Researcher: What surface does the binder cover on this target, an ATP-cone domain-containing protein from a marine sediment metagenome?

The target sequence is: MSDKKKSKVSVLHKVVRKVFKAKTIDEARNFIRECLESSKINEEDKQTMLDEITQITTLEKIHQYISNAILAYEGDRVI

The starting design, a 90-residue minibinder, is: SPELRRAADNVERALRANDYEATSRAAERLFDLLDEAEEDEEEDDEAIRSFLFGPGEPSYKERLAAAKSPEDNLKRVFRAVIAEARRLAQ

Computed backbone of the complex, before any changes:
């Protein structure tokens, strides 16, 4: 009971905090790129996302982008 | 922790006002408090980075096309963080 799903929720919240604490768009973009490069996503989608984040110029839009990606992958399971 | 509860309430108030800049500003304090509250849990940065975008049967493009609006999903993420903070503040 007490050790149930703490690790998944905790990791998600830490990812959110790291991306959302970035003070510049470059900082946020770099963290997302590092996540993509270490992920198991197929190379075609990885390159698509890498290209898309270079076109995003505001912190609000990059926060929207990553939030949408997280929920598309994890669904309502973590929310 | 009354500081953590107050920080969560501040984020929710700004979120309800649909004011992203106020929400983001309030969230900085909340995130700092959450980091302090989880001081003992040193998550490996590699594990955090590899958590996103795990292996997917439908492509990321297909999953994104099925996703709801990015604005709504940003609010959902903020609400999830608020809920977790309130649990920890008990």
């Amino acid at each position: 009971m007490s050790d149930k799903k703490k690790s998944k929720v905790s990791v998600l919240h830490k990812v959110v905090r790291k991306v959302f604490k970035a003070k510049t768009i470059d900082e946020a973009r770099n963290f997302i790129r590092e996540c993509l490069e270490s992920s198991k996503i197929n190379e075609e989608d990885k390159q698509t996302m890498l290209d898309e984040i270079t076109q995003i110029t505001t912190l609000e839009k990059i926060h929207q982008y990553i939030s949408n990606a997280i929920l598309a992958y994890e669904g309502d399971r973590v929310i | 922790s009354p500081e953590l509860r107050r920080a969560a309430d501040n984020v929710e108030r700004a979120l309800r006002a649909n004011d992203y800049e106020a929400t983001s500003r309030a969230a900085e304090r909340l995130f700092d408090l959450l980091d302090e509250a989880e001081e003992d849990e040193e998550e490996d940065d590699e594990a955090i980075r590899s958590f996103l975008f795990g292996p997917g049967e439908p492509s990321y493009k297909e999953r994104l096309a099925a996703a709801k609006s990015p604005e709504d999903n940003l609010k959902r993420v903020f609400r999830a963080v608020i809920a977790e903070a309130r649990r920890l503040a008990q």

Modeller: A mostly helical one, with both charged and hydrophobic patches. Binder helix 2 lies against the target's R17, F20 and K21. Helix 3 and the following loop cover target V15, C35, I41 and M49, while helices 4 and 5 follow the target's stretch from H63 to Y73. Every structure and outcome here is computed, so effects on binding are informed guesses rather than measurements.

Researcher: The starting design is the current lead, and substitutions always name binder residues. Is Y20F+I48G+Y60P a gain or a loss for binding?

Modeller: Seemingly neither; the prediction is a wash, so the lead stays. In helix 2, F20 still rests on target E60 but lacks the hydroxyl that bonded to target H63. In helix 3, G48 gives up target K14 and V15, and in helix 4, P60 loses the tyrosine's hold on target D45, M49 and A69. Those contacts appear dispensable in this combination.

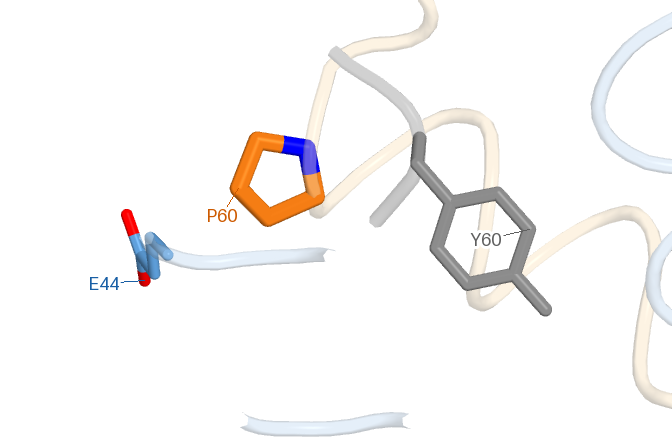
Y60P near target E44, with the old binder laid onto the new pose: old side chain gray, new one orange, target residues blue. Only one of the repeated predictions is pictured each time, with dashes for its possible hydrogen bonds; only those that persist from model to model count as bonds in the text.

Researcher: State whether Y20A+R49M+F53Y is favourable or unfavourable.

Modeller: Unfavourable, by prediction. The variant has no reliable placement on the target, so its contacts are unknown. It removes the ring at binder position 20, drops helix 3's salt bridge from R49 to target E34, and adds a hydroxyl to loop residue F53, which sat among the hydrophobic target L36, I41 and M49. Any of these could be responsible.

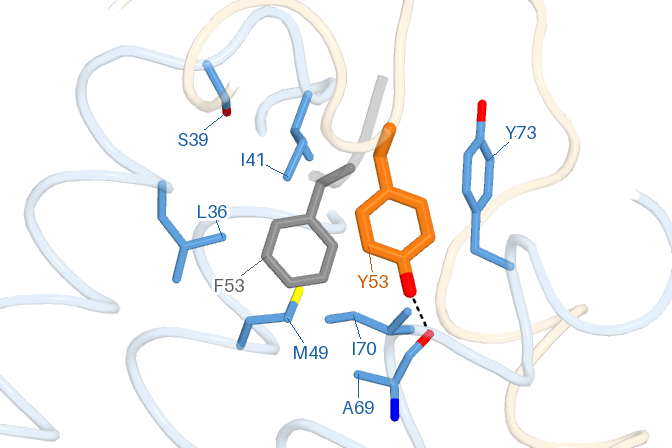
F53Y, with target L36, I41 and M49 among the residues drawn.

Researcher: Before I order F31Y+D35V+R63E, does it hurt binding?

Modeller: Yes, predicted binding suffers. In helix 2, Y31 keeps target R17 and F20 but trades K21 for V16. Binder V35 touches target R17 without the aspartate's salt bridges to R17 and K21. In helix 4, E63 keeps target A72 but loses Y73. Removing an acid from a basic patch is a plausible cause, though it is not isolated.

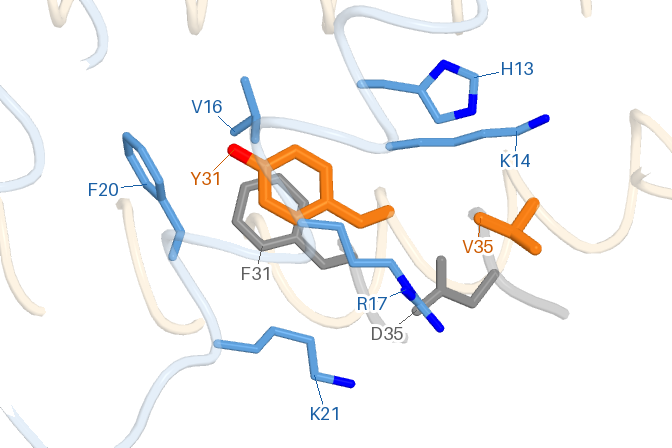
F31Y and D35V beside target V16, R17, F20 and K21.

Researcher: Does S59A leave binding intact?

Modeller: Yes, essentially untouched in the prediction, and the lead is unchanged. This loop serine only grazes target N42 and D45, and alanine makes no lasting contact. Neighbouring binder Y60 loses its backbone hydrogen bond to target D45, while binder K61 gains a salt bridge there, perhaps compensating.

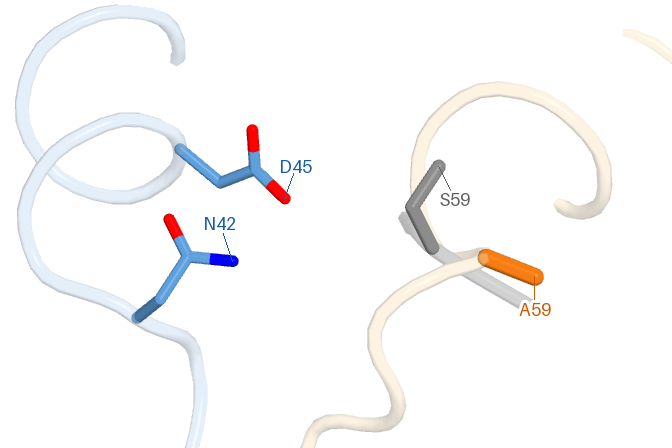
S59A near target N42 and D45.

Researcher: Would you call A80V a gain or a loss?

Modeller: A predicted loss. In helix 5, the alanine rests on target I79, whereas valine meets target L12 instead. Elsewhere, binder L34 leaves target R17 and binder P55 leaves target K40. The branched side chain may nudge the binder out of position, but the contacts give no clear explanation.

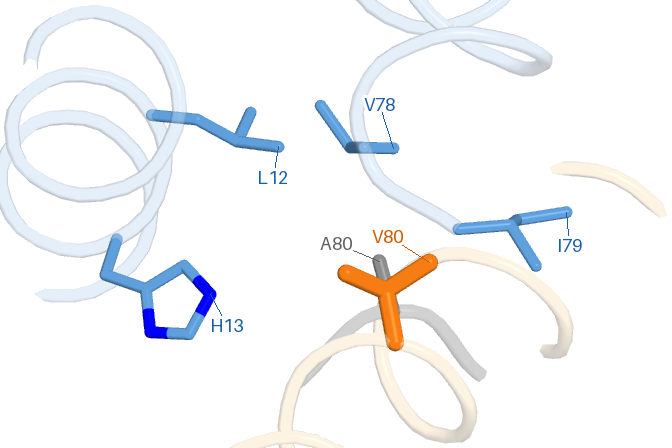
A80V with target L12, H13 and I79.

Researcher: Is E43V+S59T+P70S favourable or unfavourable?

Modeller: Neither; it is modelled as neutral and is not kept. Binder loop residue V43 reaches target K14, where glutamate had no regular partner, and binder T59 stays clear of the target. In helix 5, S70 only brushes target N68, whereas proline lay against Q64 and N68. Small gains and losses may cancel.

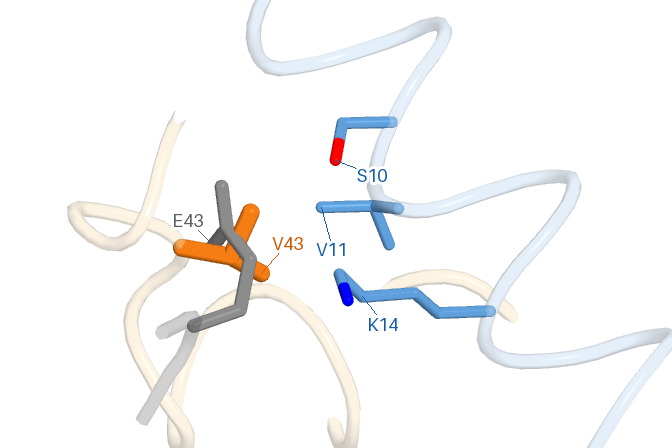
E43V near target S10, V11 and K14.

Researcher: Before E71H goes on the order sheet, does it hurt?

Modeller: No, it is expected to be essentially neutral, so the lead stands. Glutamate and histidine alike merely skim target Q64 from helix 5, which suggests this position is too peripheral for its charge to matter much.

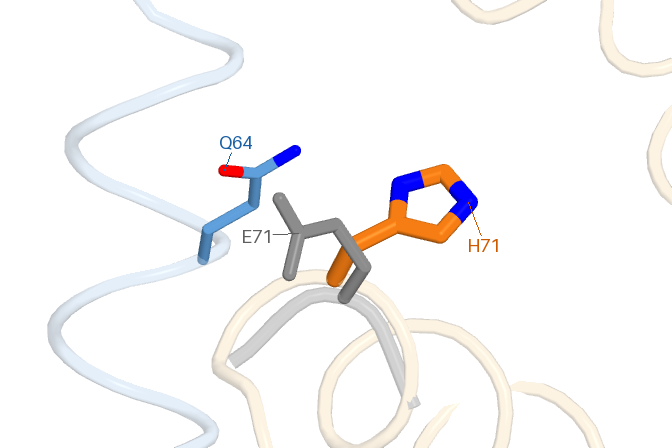
E71H beside target Q64.

Researcher: Does binding survive R49F+Y60N+K61W intact?

Modeller: Yes, computed binding is about the same, and the lead stays. Binder F49 keeps target C35 but cannot form the salt bridge to E34. Binder N60 retains the backbone hydrogen bond to target D45 while losing the ring's packing, and W61, beside it in helix 4, picks up target T48. Neither the salt bridge nor the tyrosine ring looks essential here.

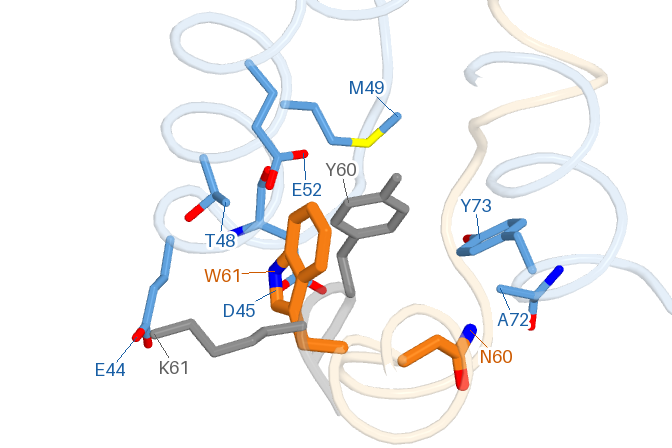
Y60N and K61W near target D45, T48 and M49.

Researcher: In your view, is R49M+N73Y+L74T a gain or a loss?

Modeller: Seemingly a loss, as modelled. Binder M49 touches target V15 and C35 but gives up E34. In helix 5, Y73 lies against target S67, N68 and L71 without asparagine's hydrogen bond to N68. Binder T74 keeps only target F20, where leucine also reached H63, Q64 and S67. Since the E34 salt bridge was expendable in the previous trial, I suspect the helix 5 pair.

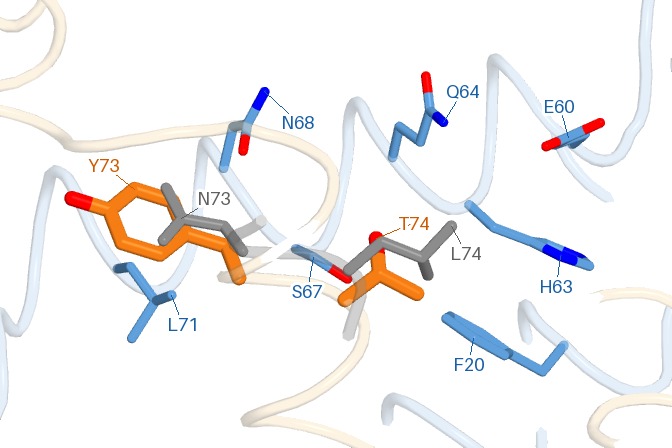
N73Y and L74T with target F20, H63, Q64, S67, N68 and L71.

Researcher: State whether Y20N+D45Y+S50H is favourable.

Modeller: It is predicted to be strongly unfavourable. No dependable pose emerges. In the lead, binder Y20 contacts target E60 and H63, while in helix 3, D45 pairs with target K18 and S50 has no regular partner. Both variants lacking a ring at binder position 20 fare poorly, whereas phenylalanine was tolerated. That suggests the ring matters, although each came with other substitutions.

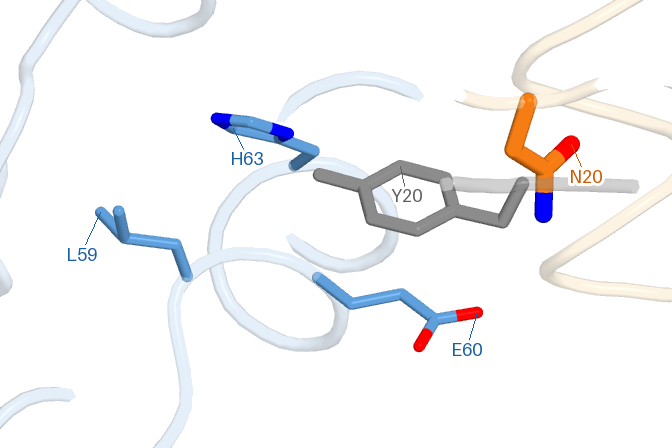
Y20N near target L59, E60 and H63.

Researcher: Before I order F31Q, tell me whether it hurts binding.

Modeller: Yes, it weakens predicted binding. The binder's phenylalanine lies across target R17, F20 and K21, while glutamine keeps only R17. This substitution stands alone, so the cost belongs to it. A nonpolar ring probably suits the target's F20 and the long carbon stems of its basic neighbours better than an amide does.

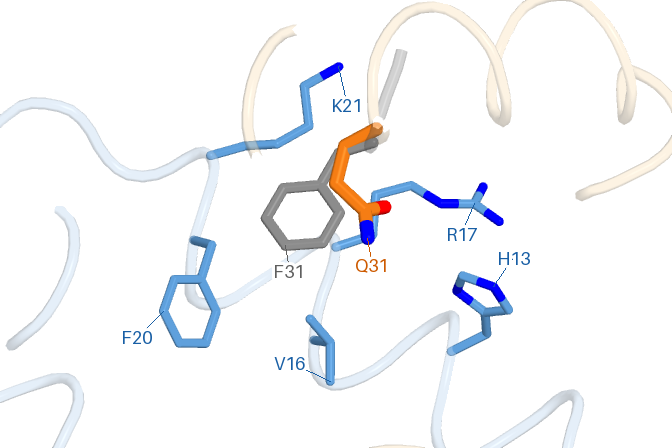
F31Q beside target R17, F20 and K21.

Researcher: Does F31Q+K68H+N73V leave binding intact?

Modeller: No, it severely impairs predicted binding. The pose is too uncertain to read. Besides removing the binder's F31 ring, it changes loop residue K68, which hardly reached target N68, and removes the amide with which binder N73 bonded to that same residue. The drop looks larger than for F31Q alone, and I suspect the lost hydrogen bond, without proof.

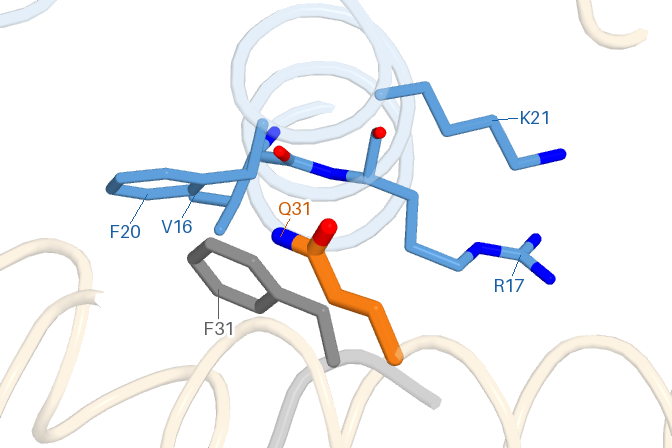
F31Q with target V16, R17, F20 and K21.

Researcher: Is V81M a gain or a loss?

Modeller: A predicted gain, and it becomes the current lead. In helix 5, valine touches only target H13, whereas methionine also reaches V16. The longer, flexible side chain probably fills hydrophobic space that valine leaves open. Binder G54 also gains a backbone hydrogen bond to target Y73, although binder E28 loses its salt bridge to target K23.

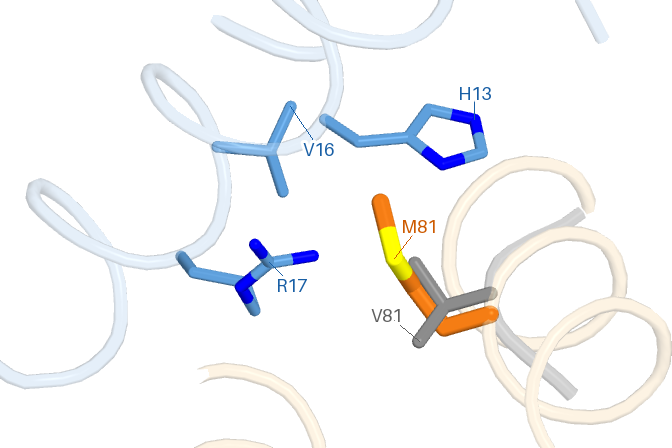
V81M with target H13, V16 and R17.

Researcher: On that new lead, is F51H favourable or unfavourable?

Modeller: Neither; it looks neutral in the prediction and is not carried forward. In this lead, helix 3's F51 rests on target V15, and histidine shifts to V11. The position apparently accepts a more polar ring.

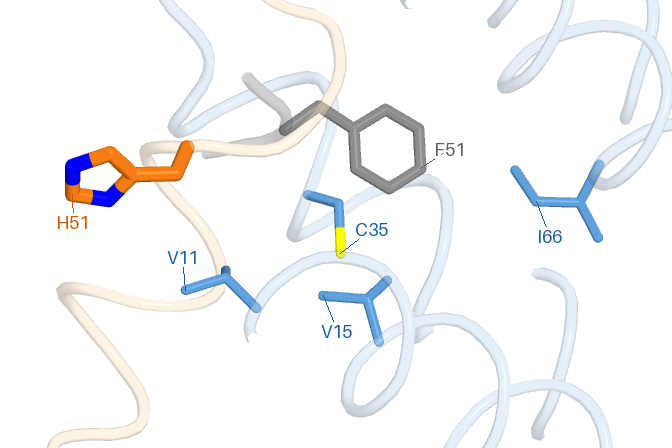
F51H near target V11 and V15.

Researcher: Before I order D35S+A47M+R76H, does it hurt?

Modeller: Yes, predicted binding suffers badly. Binder S35 scarcely reaches target R17, losing the salt bridges to R17 and K21. In helix 3, M47 settles onto target V11, which alanine only grazed. In helix 5, H76 keeps target L71 but loses the salt bridge to target D76. The lost charge pairs are the likeliest cause, and both trials removing binder D35 fare worse, though neither isolates it.

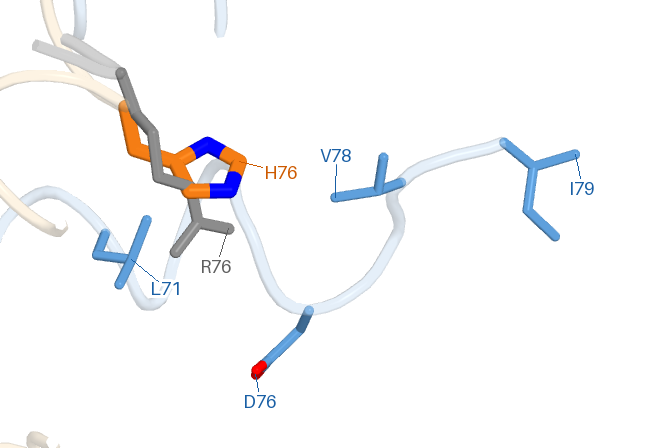
R76H near target L71, D76, V78 and I79.

Researcher: Does F51Y leave binding intact?

Modeller: Yes, expected binding is essentially unchanged, so the lead stays. The binder's ring moves from target V15 to K8 and V11. As with histidine, added polarity seems to cost little, perhaps because the side chain can find other partners along this target helix.

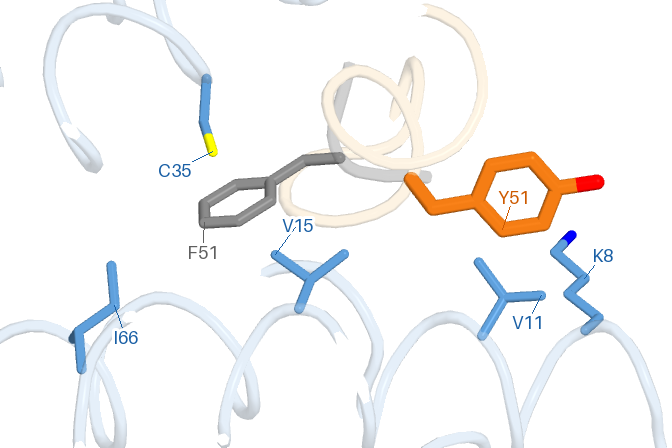
F51Y with target K8, V11 and V15.

Researcher: Would you judge F51M+Y60P+L64I a gain or a loss?

Modeller: A gain, by prediction, and it becomes the current lead. Binder M51 moves from target V15 to K8 and V11. Binder P60 keeps target I41 and M49 but gives up D45, A69 and Y73. In helix 4, I64 sits against target Y65, N68 and A69, where leucine made only glancing contact. Earlier changes at binder positions 51 and 60 came in neutral trials, so isoleucine's closer fit is a tempting explanation, but no variant isolates it.

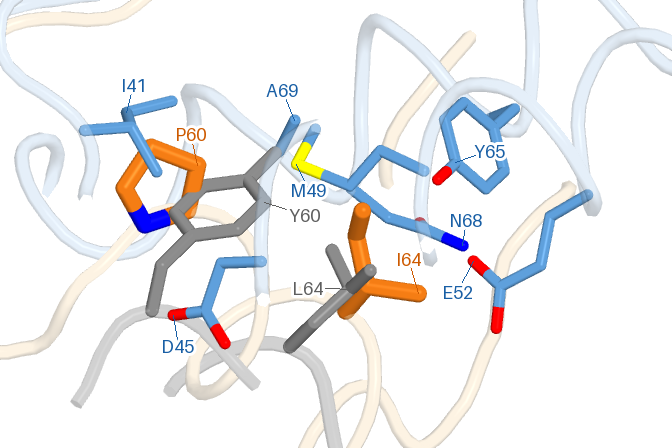
Y60P and L64I with target I41, M49, Y65, N68 and A69.

Researcher: Which design is best overall?

Modeller: That one, carrying F51M+Y60P+L64I+V81M. It is predicted to bind far better than the start, with a confidently modelled interface.

Its sequence is: SPELRRAADNVERALRANDYEATSRAAERLFDLLDEAEEDEEEDDEAIRSMLFGPGEPSPKERIAAAKSPEDNLKRVFRAMIAEARRLAQ

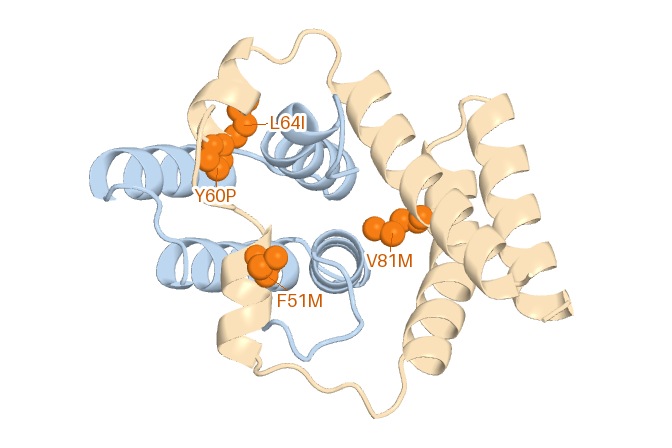
The final complex, with the target pale blue, the binder pale orange and side chains that differ from the start as orange spheres.

Researcher: What does this target want from a binder?

Modeller: The predictions favour a nonpolar ring at binder position 31, against target F20, and a long hydrophobic side chain at 81, reaching target H13 and V16. Single substitutions support both, and also favour alanine over valine at binder position 80.

Less directly, they favour a binder ring at 20, an acid at 35 facing target R17 and K21, and asparagine at 73 bonding to target N68. They also lean toward keeping binder F53 in its hydrophobic pocket, L74 against target F20 and H63, and R76 beside target L71, with isoleucine at 64 against target Y65 and A69.

Binder positions 51, 59, 60 and 71 look tolerant. The changes to avoid, by prediction, are trading the ring at 31 for a polar amide, shrinking 20 or 74, and stripping the acid from opposite the target's basic patch.